Student: The site on this Burkholderiales hemerythrin is a helical surface where greasy side chains lie among charged and polar ones. How does a binder cover the first kind while satisfying the second?

Target: MAYFEWADDMVIDGGPIDADHRLLVDLVNELHTATREGQGRAVVASILHRVITSTQDHLRNEEHLMAQMGFPDLDNHKIGHNHFMDQLWDLEKKLQAGSITVAAQLSAVLRDWLSLHIRRNDKELLRFQRRKAREQARASAGTKAPLLAPGKPSQAAAVPGAALAKPVTKV

Starting 69-residue minibinder: DDEEEDEEERRMAEEMFRNHRRFFRRMMKLFRRRAEEGDEEARREFEIFKEIYDLFQNMFQQFLEQMQQ

Tutor: It lays two helices across the site, and each candidate tries swaps on the best design so far. All structures and binding effects here come from a model's assessment of the interface, not from measurement.

Student: In the binder's second helix, Glu51 forms a salt bridge with target Lys94, and Leu55 rests on target Phe84, Gln87, Leu91 and Val109. Do Glu51 to Trp and Leu55 to Thr make a poorer binder?

Tutor: Yes, a poorer one is predicted, so the start stays. Trp51 lies against target Asp90, Leu91 and Lys94 but cannot pair charges, and Thr55 reaches only Gln87. Either loss could be responsible.

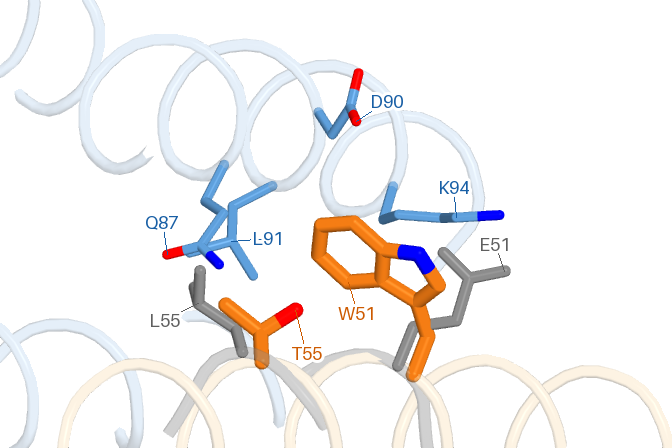
Leu55 to Thr and Glu51 to Trp near target Gln87, Asp90, Leu91 and Lys94, with old side chains gray, new ones orange and target residues blue. Each close-up shows one of several predicted models, with close polar atoms joined by dashes; the text goes by what most predictions agree on, which may be fewer bonds.

Student: Also in that helix, Ile48 touches target Lys94, Leu95 and Val102, Gln62 meets Gly80, and Met67 meets Arg120. Where do Ile48 to Val, Gln62 to Leu and Met67 to Gln leave us?

Tutor: Behind the start, in the model. Val48 touches Lys94 and Thr101 but leaves the greasy Leu95 and Val102, while the other two lose steady contact. Thinner packing is a plausible cause.

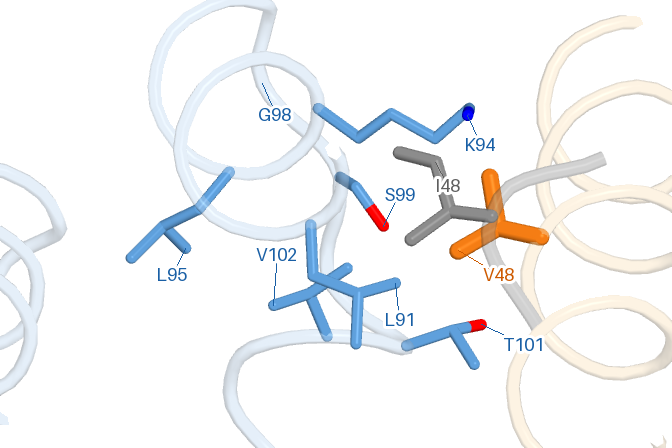
Ile48 to Val near target Lys94, Leu95, Thr101 and Val102.

Student: Asp6, in the binder's first helix, pairs with target Arg120 and Arg127. Is Asp6 to Asn likely to strengthen binding?

Tutor: No, it is predicted to weaken it. Asn6 has no steady contact, and the binder's Glu9 also loses its bridge to Arg120. Asparagine has nearly the same shape, so the missing charge probably matters.

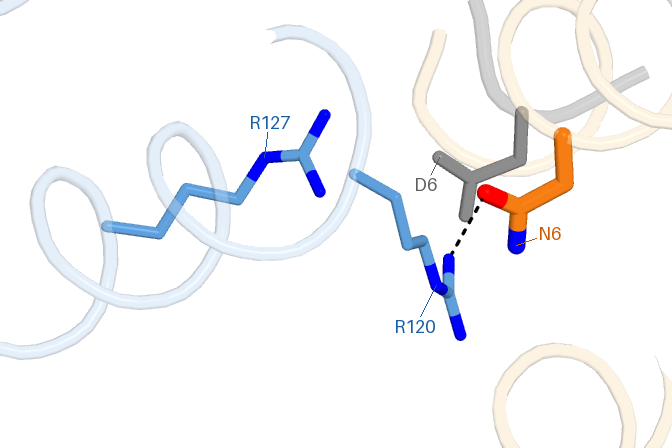
Asp6 to Asn near target Arg120 and Arg127.

Student: Glu9 touches target Arg119 and bridges to Arg120 and Lys123, Phe49 lies on Val102 and Gln105, and Glu51 pairs with Lys94. Would Glu9 to Leu, Phe49 to Leu and Glu51 to Asp raise or lower binding?

Tutor: Raise it, the model suggests, and all three carry forward. Leu9 lies along Arg119 and Arg120, Leu49 keeps Gln105, and Asp51 retains the bridge while touching Leu91. Arginine's hydrocarbon stem can suit a greasy partner, though no swap earns individual credit.

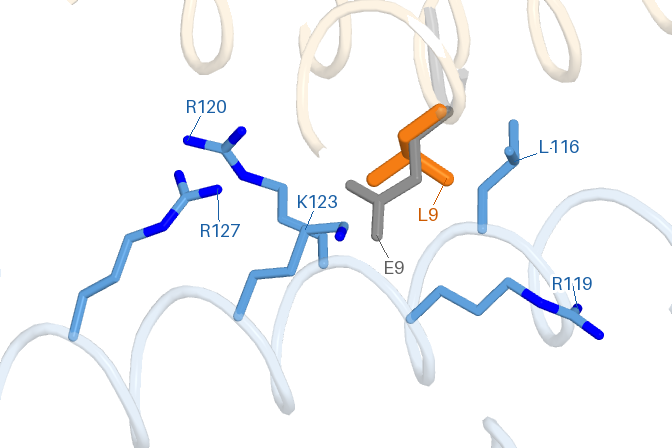
Glu9 to Leu near target Arg119, Arg120 and Lys123.

Student: Leu9 now lies on those arginines, and first-helix Phe23 has no steady contact. Can Leu9 to Val with Phe23 to Ser be regarded as beneficial?

Tutor: Yes, by prediction, and this becomes the best design so far. Val9 keeps only Arg119, and Ser23 just grazes target Gln105. These contacts don't explain the gain.

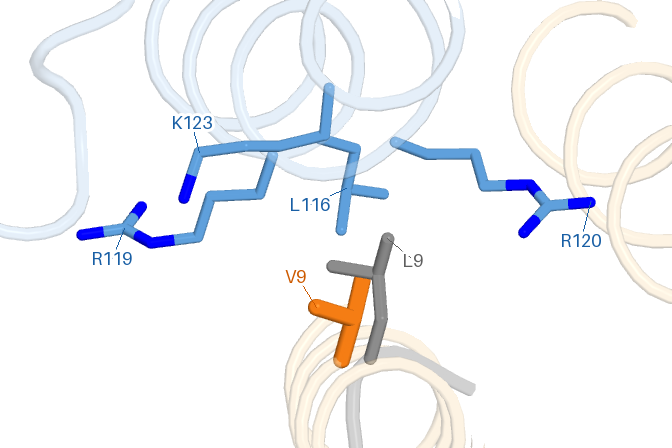
Leu9 to Val near target Arg119 and Arg120.

Student: Asp6 bridges to target Arg120 and Arg127, close to Glu124. First-helix His20 touches Ala108 and Val109 and hydrogen-bonds to Asp112, and Ile48 covers Lys94, Leu95 and Val102. Do Asp6 to Phe, His20 to Phe and Ile48 to Ser reduce affinity?

Tutor: Yes, predicted affinity falls sharply. Phe6 touches Lys123, Glu124 and Arg127 without salt bridges, Phe20 has no steady contact, and Ser48 only brushes Ser99 and Thr101. Charge pairing, a hydrogen bond and greasy packing vanish together, so the blame can't be divided.

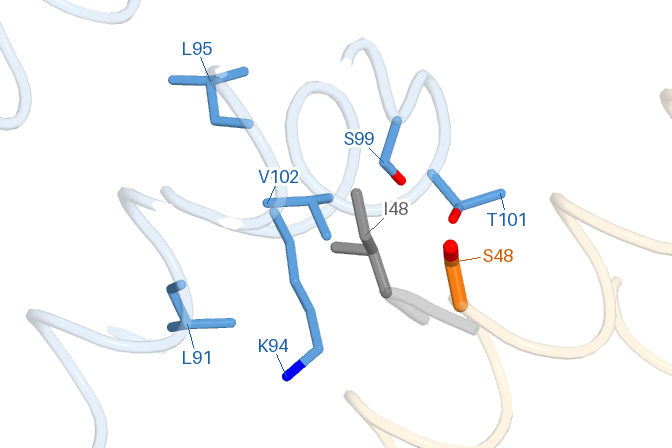
Ile48 to Ser near target Leu95, Ser99, Thr101 and Val102.

Student: Glu4, early in the first helix, has no steady target contact. Does Glu4 to His give a poorer binder?

Tutor: No, an equivalent one in the model, and it isn't kept. His4 makes no steady contact either, which probably explains the indifference.

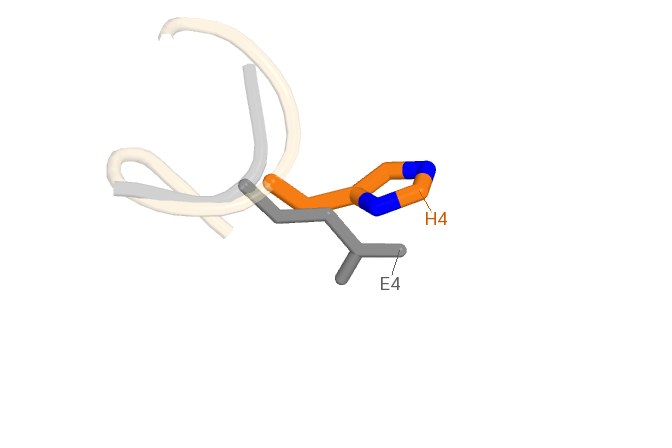
Glu4 to His, with no target residue close enough to draw.

Student: First-helix Met12 rests on target Arg119. Second-helix Glu45 touches Ser99 and Val102 and hydrogen-bonds to Thr101. Where do Met12 to Ala and Glu45 to Leu stand?

Tutor: They are predicted to trail the best design so far. Ala12 loses Arg119, and Leu45 keeps the packing but cannot hydrogen-bond through its side chain. Either change could be costly.

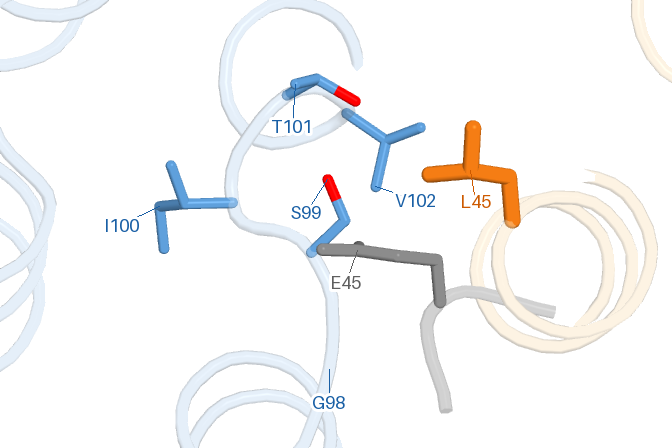
Glu45 to Leu near target Ser99, Thr101 and Val102.

Student: First-helix Phe31 touches target Val102, Glu45 bonds to Thr101, and second-helix Ile52 sits among Leu91, Val102, Gln105 and Leu106. Are Phe31 to Met, Glu45 to Gln and Ile52 to Leu likely to strengthen binding?

Tutor: No, the prediction is weaker binding. Met31 merely skims Thr101, Gln45 keeps only Val102, and Leu52 slips off Val102. The grip around that valine may loosen.

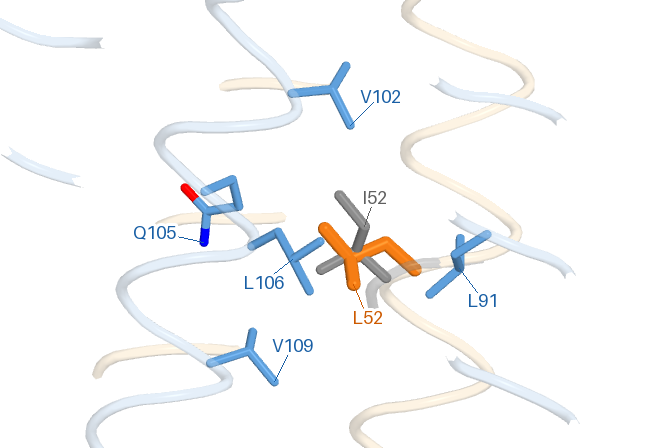
Ile52 to Leu near target Leu91, Val102, Gln105 and Leu106.

Student: Glu4 is still free, Glu45 holds target Ser99, Thr101 and Val102, and Leu55 covers Phe84, Gln87, Leu91 and Val109. Would Glu4 to Asp, Glu45 to Tyr and Leu55 to Val raise or lower binding?

Tutor: Lower it, by prediction, and the binder shifts position. Asp4 stays free, Tyr45 packs without the hydrogen bond, and Val55 reaches only Gln87. Like threonine, valine may be too short there, though neither is tried alone.

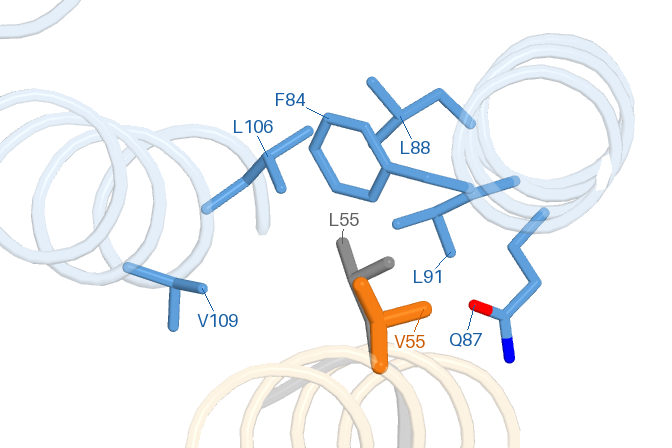
Leu55 to Val near target Phe84, Gln87, Leu91 and Val109.

Student: Val9 touches target Arg119. Is Val9 to Thr beneficial?

Tutor: It is inconsequential in the model, so valine stays. Thr9 grazes Leu116 and Arg119, suggesting that this light contact contributes little.

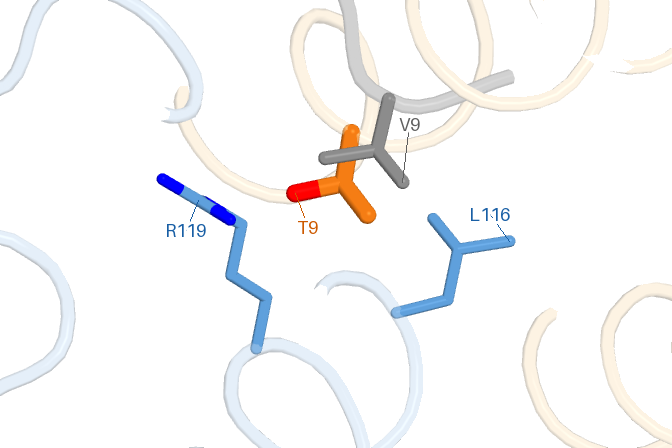
Val9 to Thr near target Leu116 and Arg119.

Student: Glu45 lies on target Ser99 and Val102 and bonds to Thr101. Does Glu45 to Asp reduce affinity?

Tutor: No, predicted affinity rises, and Asp45 carries forward. It hydrogen-bonds to both the backbone and side chain of Ser99, in a target loop, while still touching Val102. The shorter acid seems to place its oxygens well, whereas leucine, glutamine and tyrosine make no such bonds.

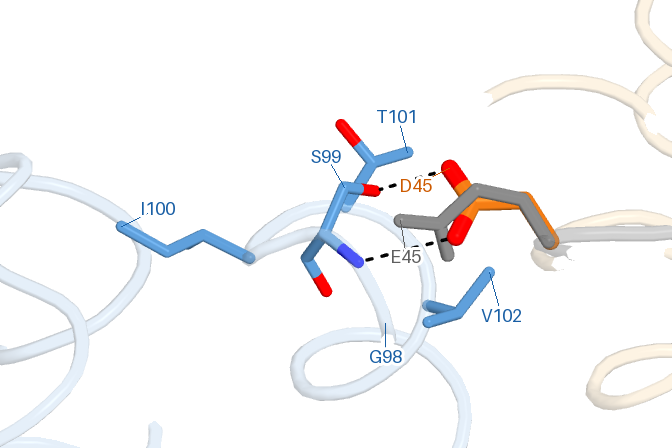
Glu45 to Asp near target Ser99, Thr101 and Val102.

Student: Leu55 now touches target Phe84, Gln87 and Leu91. Does Leu55 to Phe make a poorer binder?

Tutor: No, the two are predicted to be comparable, and leucine stays. Phe55 also reaches Leu88, Leu106 and Val109, while the binder's Phe31 loses Val102. There seems to be room for a ring, but wider contact brings no clear gain.

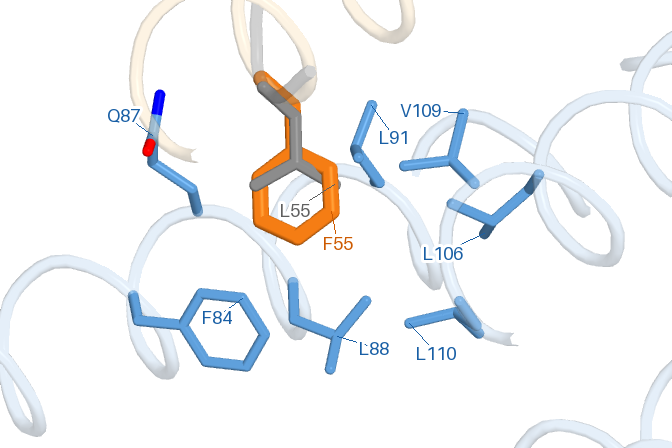
Leu55 to Phe near target Phe84, Leu88, Leu91, Leu106 and Val109.

Student: His20 touches target Ala108 and Val109 and bonds to Asp112, Phe31 meets Thr101 and Val102, and Ile48 covers Lys94, Leu95 and Val102. Where do His20 to Phe, Phe31 to Ala and Ile48 to Val stand?

Tutor: Far behind, in the prediction. Phe20 keeps only Val109, Ala31 loses contact, and Val48 keeps only Val102. Both large drops replace His20 and shrink Ile48, which casts suspicion on those swaps without separating them.

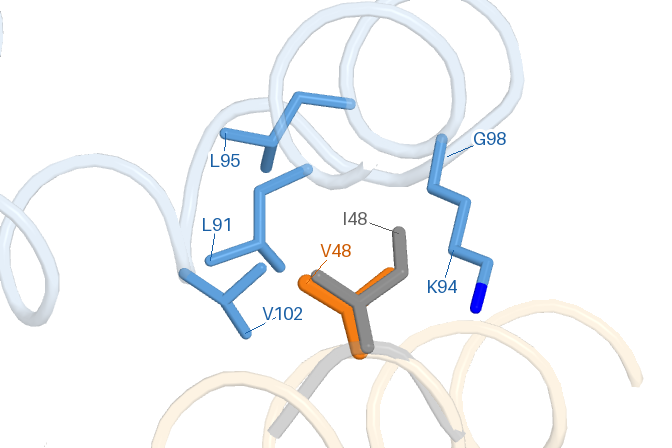
Ile48 to Val near target Lys94, Leu95 and Val102.

Student: Ile52 sits against target Leu91, Val102 and Leu106. Is Ile52 to Val likely to strengthen binding?

Tutor: No, it is predicted to be neutral, so isoleucine stays. Val52 keeps both leucines and trades Val102 for Gln105, which apparently suffices.

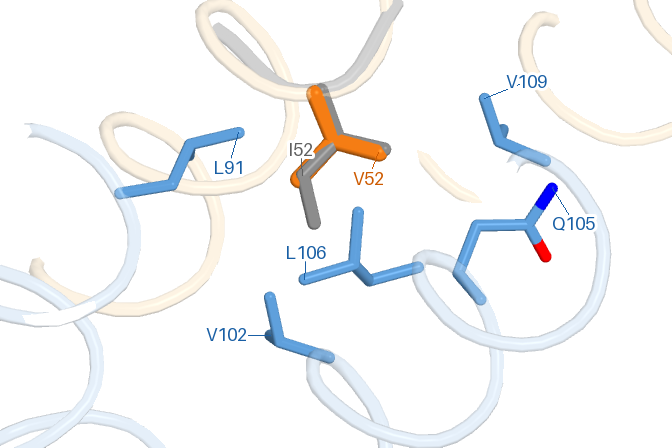
Ile52 to Val near target Leu91, Val102, Gln105 and Leu106.

Student: With Leu55 still on target Phe84, Gln87 and Leu91, would Leu55 to Tyr raise or lower binding?

Tutor: Lower it, according to the model. Tyr55 hydrogen-bonds to Asp90 and keeps Gln87 and Leu91, but leaves Phe84. Since phenylalanine is tolerated, the hydroxyl probably draws the ring away from the greasy patch.

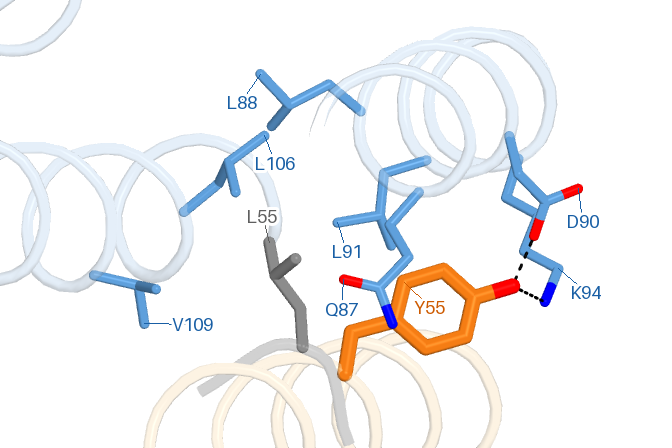
Leu55 to Tyr near target Gln87, Asp90 and Leu91.

Student: Asp2, at the tip of the first helix, bridges to target Arg127 and Arg130, with a backbone hydrogen bond to Arg127. Is Asp2 to Glu beneficial?

Tutor: It makes little predicted difference and isn't kept. Glu2 still touches and bridges to Arg127 but loses the other links, so they seem dispensable.

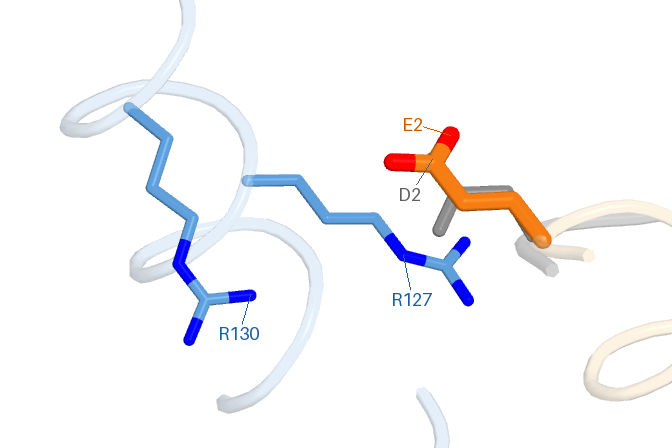
Asp2 to Glu near target Arg127 and Arg130.

Student: Asp2 holds those arginines, first-helix Met27 grazes target Thr101 and Gln105, and second-helix Phe56 rests on Val109. Do Asp2 to Tyr, Met27 to Thr and Phe56 to Tyr reduce affinity?

Tutor: No, computed affinity holds steady, and none is kept. Tyr2 lies on Arg127 without a bridge, and Thr27 brushes Gln105. Tyr56 keeps Val109 and hydrogen-bonds to target Asp112 as His20 loses that bond, so one donor may stand in for the other.

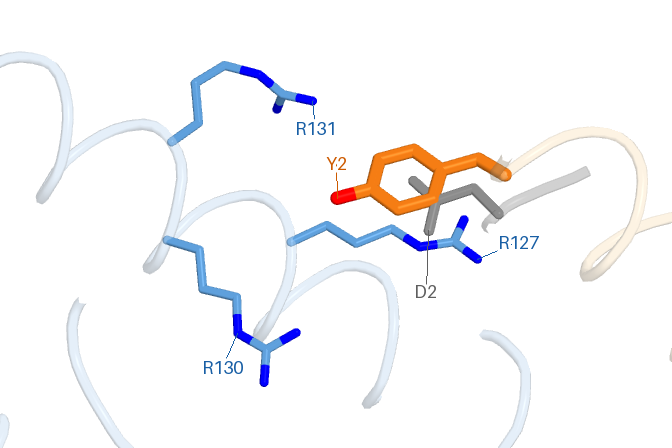
Asp2 to Tyr near target Arg127, Arg130 and Arg131.

Student: Phe56 still rests on target Val109. Does Phe56 to Met give a poorer binder?

Tutor: No, a better one is predicted, and it is kept. Met56 also touches Val109, while the binder's Met27 gains Gln105 and Phe60 gains Leu116, though Phe31 loses Val102. A flexible side chain may let the helices settle better, but the direct contact doesn't explain the gain.

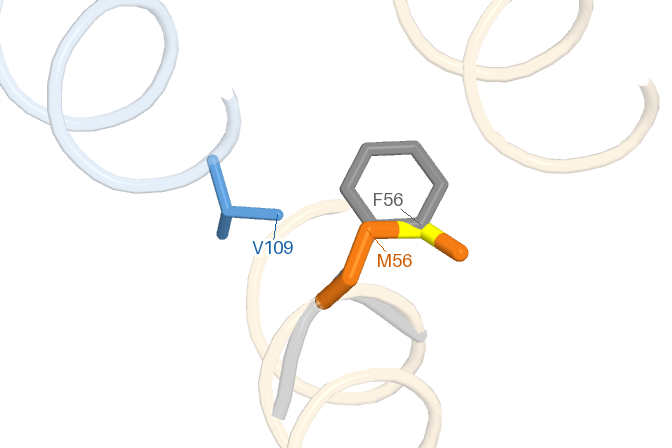
Phe56 to Met near target Val109.

Student: Which design is best overall?

Tutor: That one, with Val9, Ser23, Asp45, Leu49, Asp51 and Met56. It is predicted to bind far better than the start, and the model is confident in its interface.

Final design: DDEEEDEEVRRMAEEMFRNHRRSFRRMMKLFRRRAEEGDEEARRDFEILKDIYDLMQNMFQQFLEQMQQ

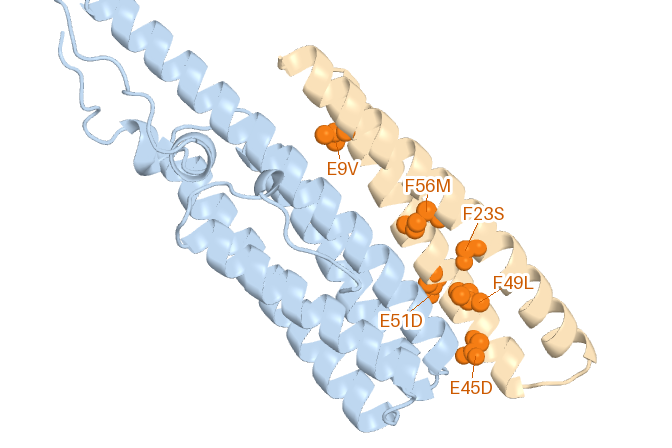
The whole final complex, with the target pale blue, the binder pale orange and side chains that differ from the start as orange spheres.

Student: So what does this target want from a binder?

Tutor: The predictions favor a greasy core with well-placed polar partners around it. Binder positions 48, 52 and 55 cover target Phe84, Leu91, Leu95, Val102 and Leu106. Isoleucine suits 48, isoleucine or valine suits 52, and leucine or phenylalanine suits 55. Methionine is preferred at 56, against Val109, while binder Met16, Phe60 and Phe63 cover target Leu116.

Around that core, they favor aspartate at 45 for the target's Ser99 loop and at 6 for its basic patch around Arg127. The evidence is less direct for an acid at 51 facing Lys94 and a donor such as His20 facing Asp112. Positions 2, 4 and 9 look tolerant.

The predictions argue against neutralizing Asp6 or placing tyrosine at 55. Shrinking 48 or 55 and putting phenylalanine at 20 also look risky, although those swaps only appear alongside others.